Client: What surface of the target does this antibody Fv cover?

Consultant: It covers a helix, the loop after it and neighboring strands on an IrrE N-terminal-like domain-containing protein from Nitrospirota. The patch mixes charged and polar side chains with a few hydrophobic ones.

Client: Here is the target sequence: MVRIPNKVILPFGYHIMIRQVTDSEMDRQDSNADGIWDNEAKTIYIRKRLPVTRRRYILAHELGHAWLDWQHRYLDDGKARS

And here is the starting Fv: VH: QVQLQESGPGLVKPSETLSLTCTVSGFPVTSANQHWVRQAPGKGLEWLGVINEEGRTTYNTPFTSRLTISVDTSKNQFSLKLSSVTAADTAVYYCARIHIWSLDHWGQGTLVTVSS VL: EIVLTQSPDFQSVTPKEKVTITCRASQSVSDYLHWYQQKPDQSPKLLIKHATILLSGIPSRFSGSGSGTDFTLTINSLEAEDAATYYCQQSKSSPPTFGQGTKLEIK

Predicted structure:
């Protein structure tokens, strides 16, 4: 069974860090969040006290957000690249 | 644009209740944890408490018997009530939101003076 | 509760010099340490989150380092507008706490 990775790399050297965090660390964020994508830190945070199948689901969900931010940064829809 | 703005009386008599409102714009008040922080004149920052999107509150230990934080989702506001105030409660009161472990947007602050 | 101790409490500095402010935590806060700037009569402004991440719009002369218990805010070439009080804040555990502040003044 594949472990939750600690990094994913998208094209153009776009590094996404993945951190599994304690309940007390996560509970100081948005209420009831099991995962967070921080675009400024390029980091996904996942509540580690969850079943591995749930953590994988959360990772996929947050990678979706990171991928959309990557597209906006590098593939600007209908606008000049900035 | 994300903005927070404190409002309420600038003068409160000792033993009465200090009551402030924070009006939030640019995001729903229920979309992040909403904090109150204060600063006595010439002093540092003191965290008072937080209300989460479910309405659950956590208060700093010295304030647990006197502090109430609440939210009004229909007005996009959250509020603070501090009962039994003394001169030691004179401070600038800030509302702030947390986004990803840090207080990234702060209100302008409002001075509340506790005096006879 | 986690106590944050800043050093120095006060520093009078010359423009263009490098300024270093430290924050020491009474127990590990990992990288849940944030730096704020507060100019006179203004609200605090977040400069750096998670010890090292510079917020958008903050000048590149500001940088942060550290993890665990020892953290540093650095201003590599001080500008006159950097005269302010600087606070560290931990968000590792409840209650969140602030350092006592470091006031920078221009000579």
């Amino acid at each position: 069974m594949v472990r939750i990775p600690n990094k994913v790399i998208l094209p153009f050297g776009y590094h996404i860090m993945i951190r599994q965090v304690t309940d007390s660390e996560m509970d100081r964020q948005d209420s009831n969040a099991d995962g967070i994508w921080d675009n400024e830190a390029k980091t996904i945070y996942i509540r580690k006290r969850l079943p591995v199948t749930r953590r994988r689901y959360i990772l996929a969900h947050e990678l979706g957000h990171a991928w959309l931010d990557w597209q906006h940064r590098y593939l600007d829809d209908g606008k000049a690249r900035s | 644009q994300v903005q927070l703005q404190e409002s309420g009386p600038g003068l409160v008599k000792p033993s009465e209740t200090l009551s402030l409102t924070c009006t939030v714009s640019g995001f729903p008040v229920t979309s992040a944890n909403q904090h109150w922080v204060r600063q006595a004149p010439g002093k540092g920052l003191e965290w008072l408490g937080v209300i989460n999107e479910e309405g659950r509150t956590t208060y700093n230990t010295p304030f647990t018997s006197r502090l109430t934080i609440s939210v009004d989702t229909s007005k996009n506001q959250f509020s603070l009530k501090l009962s039994s105030v003394t001169a030691a409660d004179t401070a600038v009161y800030y509302c702030a939101r947390i986004h990803i472990w840090s207080l990234d947007h702060w209100g302008q602050g409002t001075l509340v003076t506790v005096s006879s | 509760e986690i106590v944050l101790t800043q050093s120095p409490d006060f520093q009078s500095v010359t423009p263009k010099e490098k300024v270093t402010i430290t924050c020491r935590a009474s127990q590990s806060v990992s990288d849940y340490l944030h730096w704020y700037q507060q100019k006179p009569d203004q609200s605090p402004k977040l400069l750096i989150k998670h010890a090292t991440i510079l917020l958008s719009g903050i000048p590149s002369r500001f940088s942060g380092s550290g993890s665990g218990t020892d953290f540093t805010l650095t201003i590599n070439s001080l500008e006159a507008e950097d005269a302010a009080t600087y606070y560290c804040q931990q968000s590792k555990s409840s209650p969140p706490t602030f350092g006592q502040g470091t006031k920078l003044e221009i000579k």

Consultant: Numbering runs sequentially along each chain, without an antibody scheme. All structures here are computed, and each effect comes from comparing how predicted interfaces score, with nothing measured. The best design at any point serves as the parent sequence.

Client: What happens with VH Trp101 to Gln, together with VL His50 to Asn?

Consultant: The pair is a predicted loss. Trp101, in CDR-H3, rests against target Glu25, Met26, Gln29 and Tyr45 and hydrogen-bonds to the Glu25 backbone, while His50, in CDR-L2, only grazes target Asp38 and Tyr45. The variant cannot be placed reliably. Losing the large ring is a plausible cause, but this step does not separate the swaps.

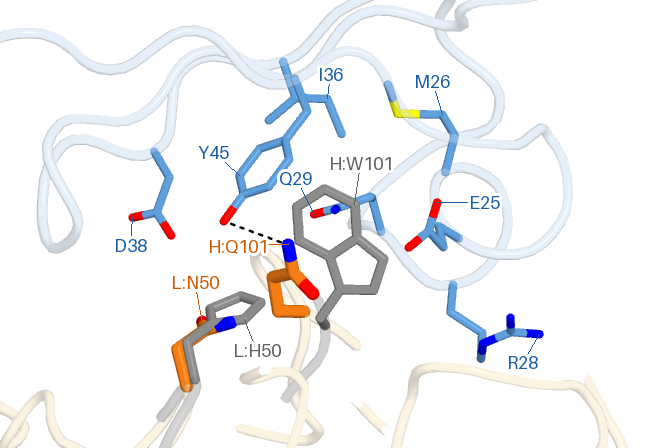
VH Trp101 to Gln and VL His50 to Asn near target Glu25, Gln29 and Tyr45, with old side chains gray, new ones orange and target residues blue. Each close-up shows one of several predicted models, with close polar atoms joined by dashes; a bond that most other predictions lack is treated as absent in the text.

Client: And VL Tyr32 to Glu, in CDR-L1?

Consultant: The calculation disfavors it. The tyrosine lies against target Glu25 and hydrogen-bonds to it. Glutamate would remove the ring and bring two negative charges together, though the variant's pose is too uncertain to confirm that.

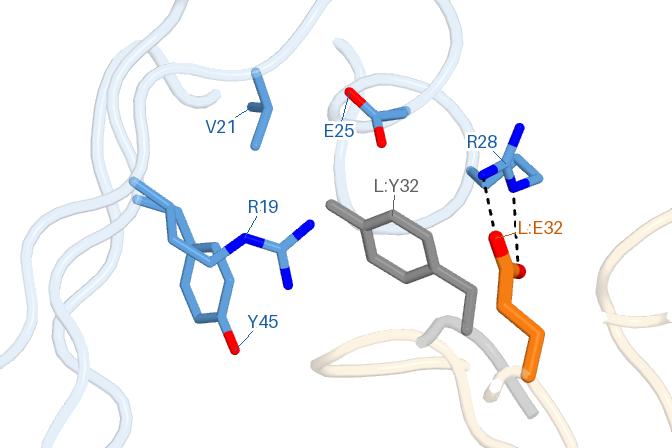
VL Tyr32 to Glu beside target Arg19, Val21 and Glu25.

Client: What about VH Trp101 to Thr with VL Ser93 to Leu?

Consultant: Predicted affinity is lower, again with no dependable pose. Ser93, in CDR-L3, only brushes target Arg28, so I suspect that threonine fails to fill the tryptophan's space, although either swap could contribute.

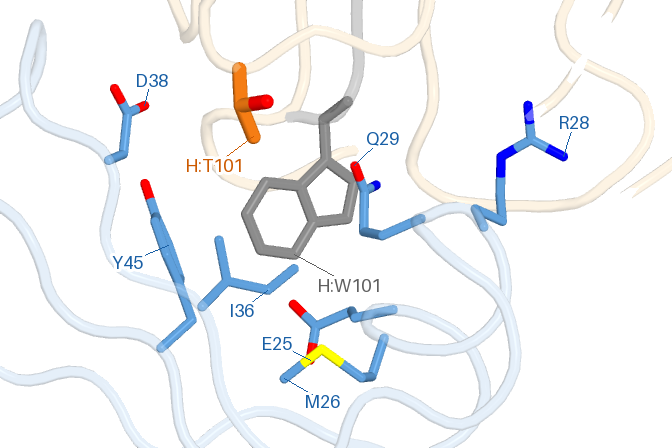
VH Trp101 to Thr near target Glu25, Met26, Gln29 and Tyr45, with the variant overlaid on the earlier pose.

Client: How does VL Pro96 to Asp fare?

Consultant: It brings a large predicted gain and enters the parent sequence. Proline at this CDR-L3 position hardly reaches target Arg28, whereas aspartate forms a salt bridge with it, and that charge pairing probably explains the gain. Elsewhere, VH Trp101 settles against Arg28 and VL Ser56 gains a backbone hydrogen bond to target Glu40, while VH Ile100 leaves target Ile36.

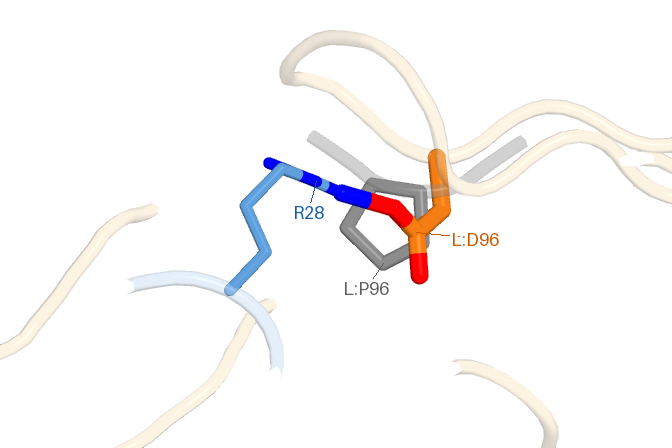
VL Pro96 to Asp beside target Arg28.

Client: What does VL Tyr32 to Met do?

Consultant: The modelled interface deteriorates, so tyrosine stays. Its ring leans on target Glu25, while methionine finds no stable contact. A flexible hydrophobic chain appears to be a poor substitute for that flat surface.

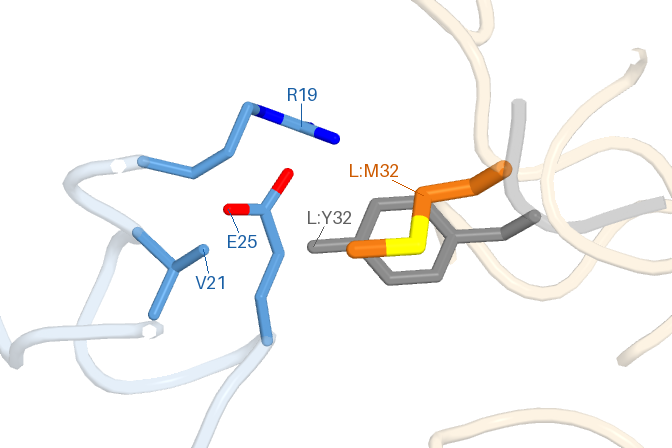
VL Tyr32 to Met near target Arg19, Val21 and Glu25.

Client: Suppose CDR-H3 takes both VH Ile98 to Tyr and VH Ile100 to Leu?

Consultant: This step is predicted to improve binding, and both swaps carry forward. Ile98 only skims target Arg28 and Gln29, but Tyr98 lies against Arg28, and aromatic rings generally suit arginine's flat, charged end. Leu100 retains isoleucine's backbone hydrogen bond to Gln29 and its contact with target Asp38. VH Glu54 also gains a hydrogen bond to target Asn32, while VH Trp101 comes off Arg28 and VL Lys92 loses its salt bridge with target Glu25. For now, the credit belongs to the pair.

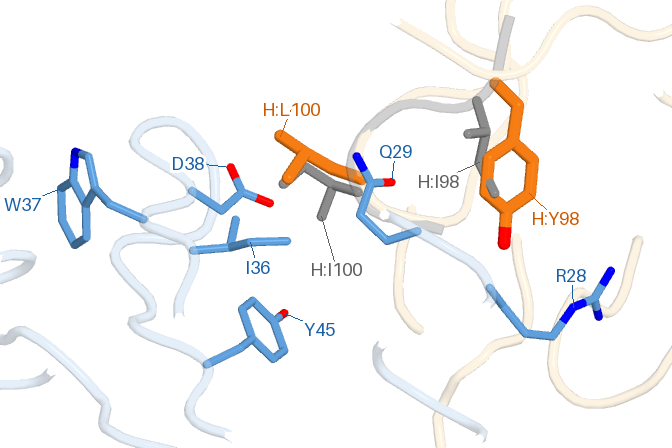
VH Ile98 to Tyr and VH Ile100 to Leu near target Arg28, Gln29 and Asp38.

Client: And VL Ser93 to Glu?

Consultant: Predicted affinity is about the same, and the parent sequence stands. Both side chains remain at the fringe of target Arg28, so the added charge finds no firm partner.

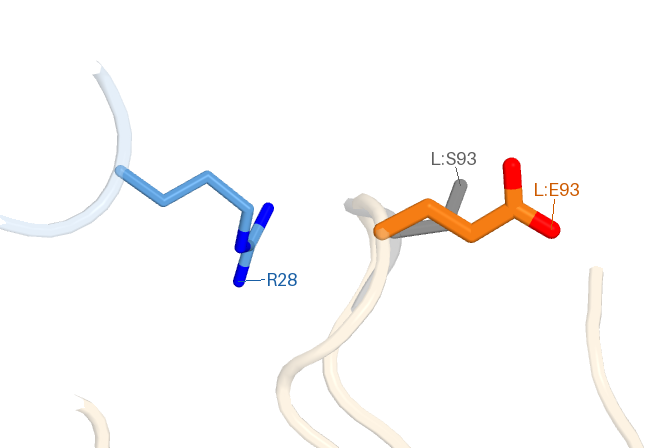
VL Ser93 to Glu beside target Arg28.

Client: What comes of VL His50 to Phe plus VL Ser91 to Ile?

Consultant: A large predicted loss, so neither is kept. Phe50 presses on target Arg19 and Tyr45, which histidine scarcely meets, and Ile91, in CDR-L3, preserves serine's backbone hydrogen bond to target Arg28. However, hydrogen bonds from VH Glu54 to target Asn32 and from the VH Trp101 backbone to target Gln29 disappear, as does the salt bridge from VL Lys49 to target Glu40. Extra bulk at either position may shift the overall fit.

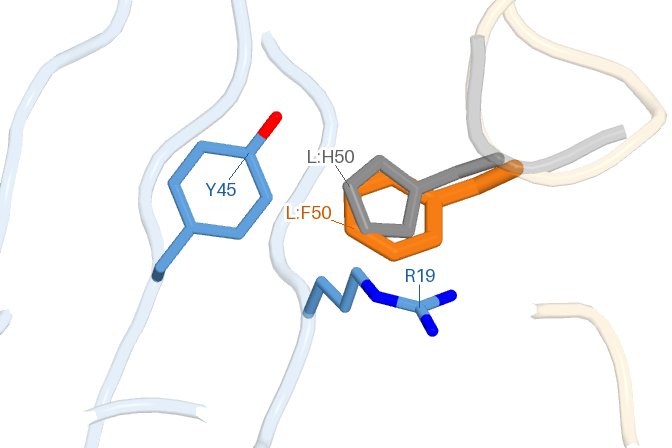
VL His50 to Phe near target Arg19 and Tyr45, with the old binder overlaid on the new pose.

Client: How about VH Trp101 to Phe alone?

Consultant: That is predicted to impair binding. Phenylalanine still meets target Gln29 and Tyr45, but gives up Glu25, Met26 and the tryptophan's hydrogen bonds. VL His50 gains a hydrogen bond to Tyr45 and VL Lys92 regains its bridge to Glu25, without making up the difference. The site seems to need the breadth and ring NH of tryptophan.

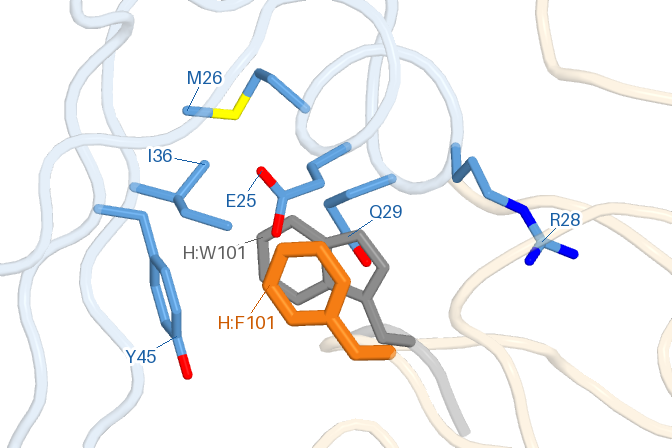
VH Trp101 to Phe among target Glu25, Met26, Gln29 and Tyr45.

Client: What is the effect of VH Tyr98 to Asp?

Consultant: It is disfavored by the calculation. Aspartate makes a salt bridge with target Arg28, and VH Trp101 picks up target Ile36, but the tyrosine's packing and the VL Ser91 backbone bond to Arg28 are lost. With VL Asp96 already pairing with that arginine, a ring may offer more than another acid.

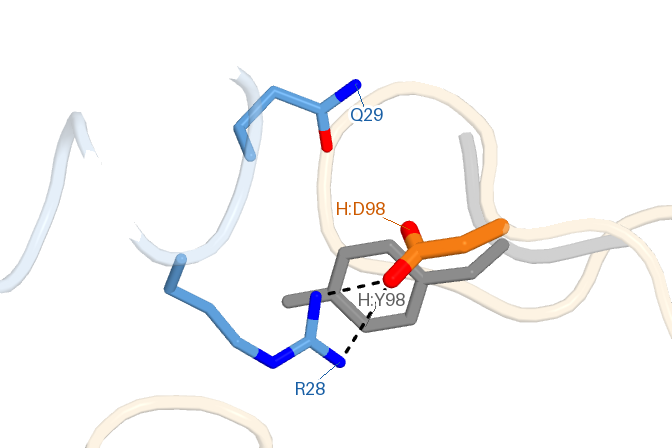
VH Tyr98 to Asp near target Arg28 and Gln29.

Client: And VL Ser91 to Tyr?

Consultant: The modelled interface deteriorates sharply. The backbone bond to target Arg28 survives, but VH Tyr98 loses its hold on that arginine and VH Glu54 its bond to target Asn32. VL His50 engages target Arg19 and Tyr45, and VH Glu53 escapes the like charge of target Asp30, yet these do not compensate. Both steps that enlarge VL Ser91 fare badly, suggesting there is little room there.

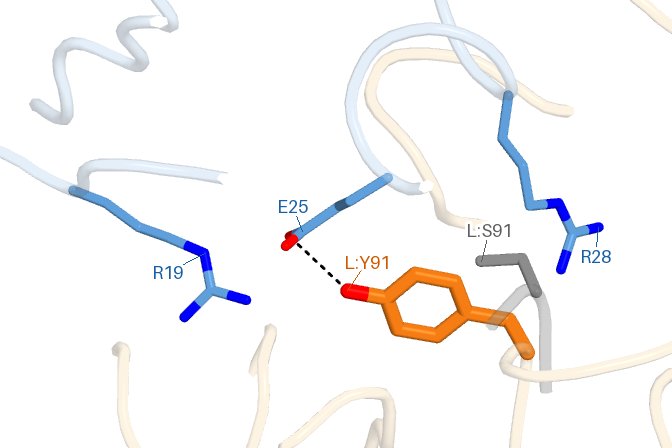
VL Ser91 to Tyr near target Arg19, Glu25 and Arg28.

Client: What if the swap is VL Asp96 to Pro, the starting residue?

Consultant: Predicted affinity is much lower, so aspartate remains. The salt bridge with target Arg28 vanishes and proline makes no lasting contact, although VL Lys92 recovers its bridge to target Glu25. This reversal supports the importance of the pairing with Arg28.

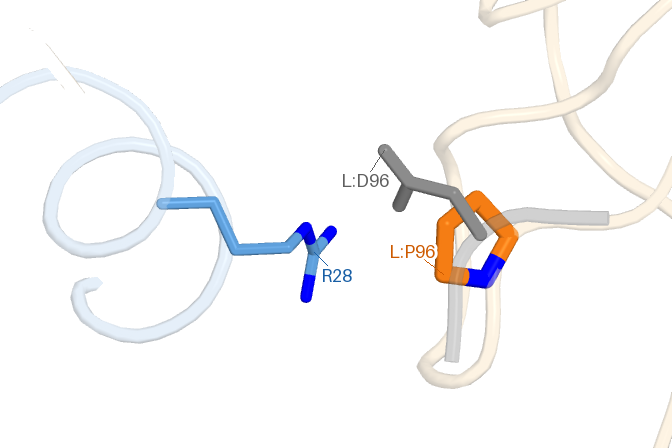
VL Asp96 to Pro beside target Arg28.

Client: How does VL Ser94 to Asp compare, in the same loop?

Consultant: The calculation has no clear preference, and serine stays. Aspartate turns a marginal contact with target Arg28 into a salt bridge, and VL Lys92 again pairs with target Glu25. Those contacts do not explain the flat result; perhaps VL Asp96 already satisfies the arginine's charge.

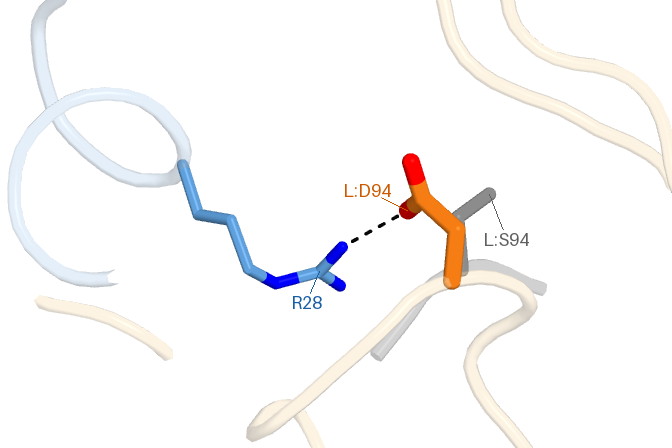
VL Ser94 to Asp beside target Arg28.

Client: And VL Ser93 to Tyr?

Consultant: There is no appreciable predicted gain or loss, so the parent sequence is unchanged. Even this large ring only grazes target Arg28, as serine does, which suggests a peripheral position.

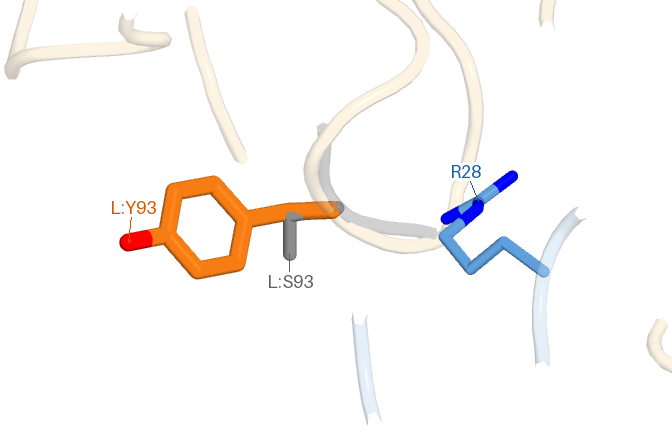
VL Ser93 to Tyr beside target Arg28.

Client: What about VL Asp31 to Phe, in CDR-L1?

Consultant: The modelled interface improves, and the swap joins the parent sequence. Aspartate's salt bridge with target Arg19 gives way to a ring nestled against Arg19, Val21 and Tyr45 on the target's strands. VL His50 also hydrogen-bonds to Tyr45, and VL Lys92 bridges to target Glu25. Covering this partly hydrophobic patch is probably worth more than an ion pair that competes with water.

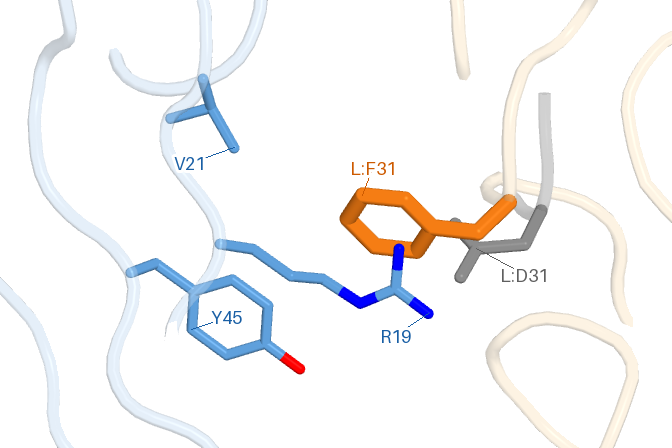
VL Asp31 to Phe near target Arg19, Val21 and Tyr45.

Client: What happens with VH Leu100 to Ile?

Consultant: Predicted affinity holds level, and leucine stays. Either residue touches target Asp38 and bonds through its backbone to target Gln29. This points to VH Tyr98 as the likely source of the earlier paired gain.

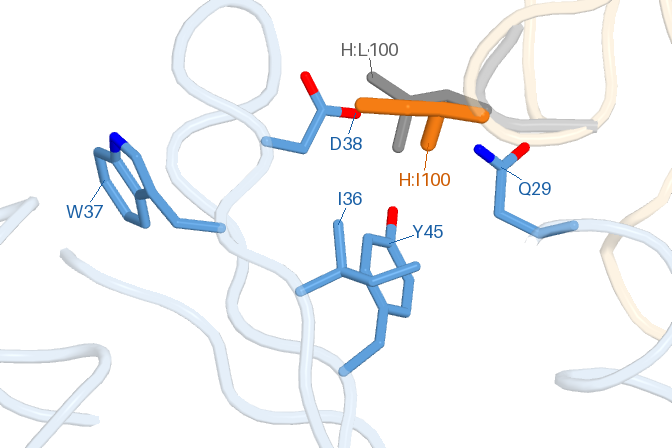
VH Leu100 to Ile near target Gln29, Ile36 and Asp38.

Client: Which design is best overall?

Consultant: It combines VH Ile98 to Tyr, VH Ile100 to Leu, VL Asp31 to Phe and VL Pro96 to Asp, giving a confidently modelled interface and a large predicted gain over the start. Its sequence is: VH: QVQLQESGPGLVKPSETLSLTCTVSGFPVTSANQHWVRQAPGKGLEWLGVINEEGRTTYNTPFTSRLTISVDTSKNQFSLKLSSVTAADTAVYYCARYHLWSLDHWGQGTLVTVSS VL: EIVLTQSPDFQSVTPKEKVTITCRASQSVSFYLHWYQQKPDQSPKLLIKHATILLSGIPSRFSGSGSGTDFTLTINSLEAEDAATYYCQQSKSSPDTFGQGTKLEIK

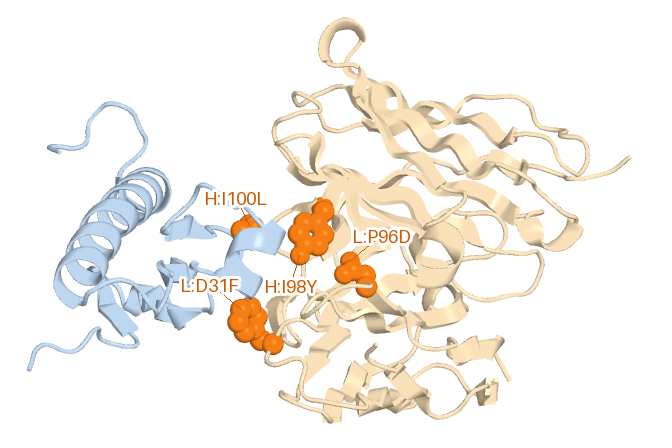
The whole final complex, with the target pale blue, the binder pale orange and side chains that differ from the start as orange spheres.

Client: So what does this target want from a binder?

Consultant: The predictions favor meeting target Arg28 with an aspartate at VL position 96 and a tyrosine at VH position 98. They also favor aromatic cover nearby: VH Trp101 across the target's helix and Tyr45, VL Tyr32 against target Glu25, and VL Phe31 over target Arg19, Val21 and Tyr45. VH position 100 accepts leucine or isoleucine, and VL position 93 tolerates glutamate or tyrosine without benefit.

They disfavor shrinking VH Trp101, removing the ring of VL Tyr32, losing VL Asp96 or adding bulk at VL Ser91. Once target Arg28 has its acidic partner, further acids around it bring no predicted gain, and one that replaces VH Tyr98 is a predicted loss.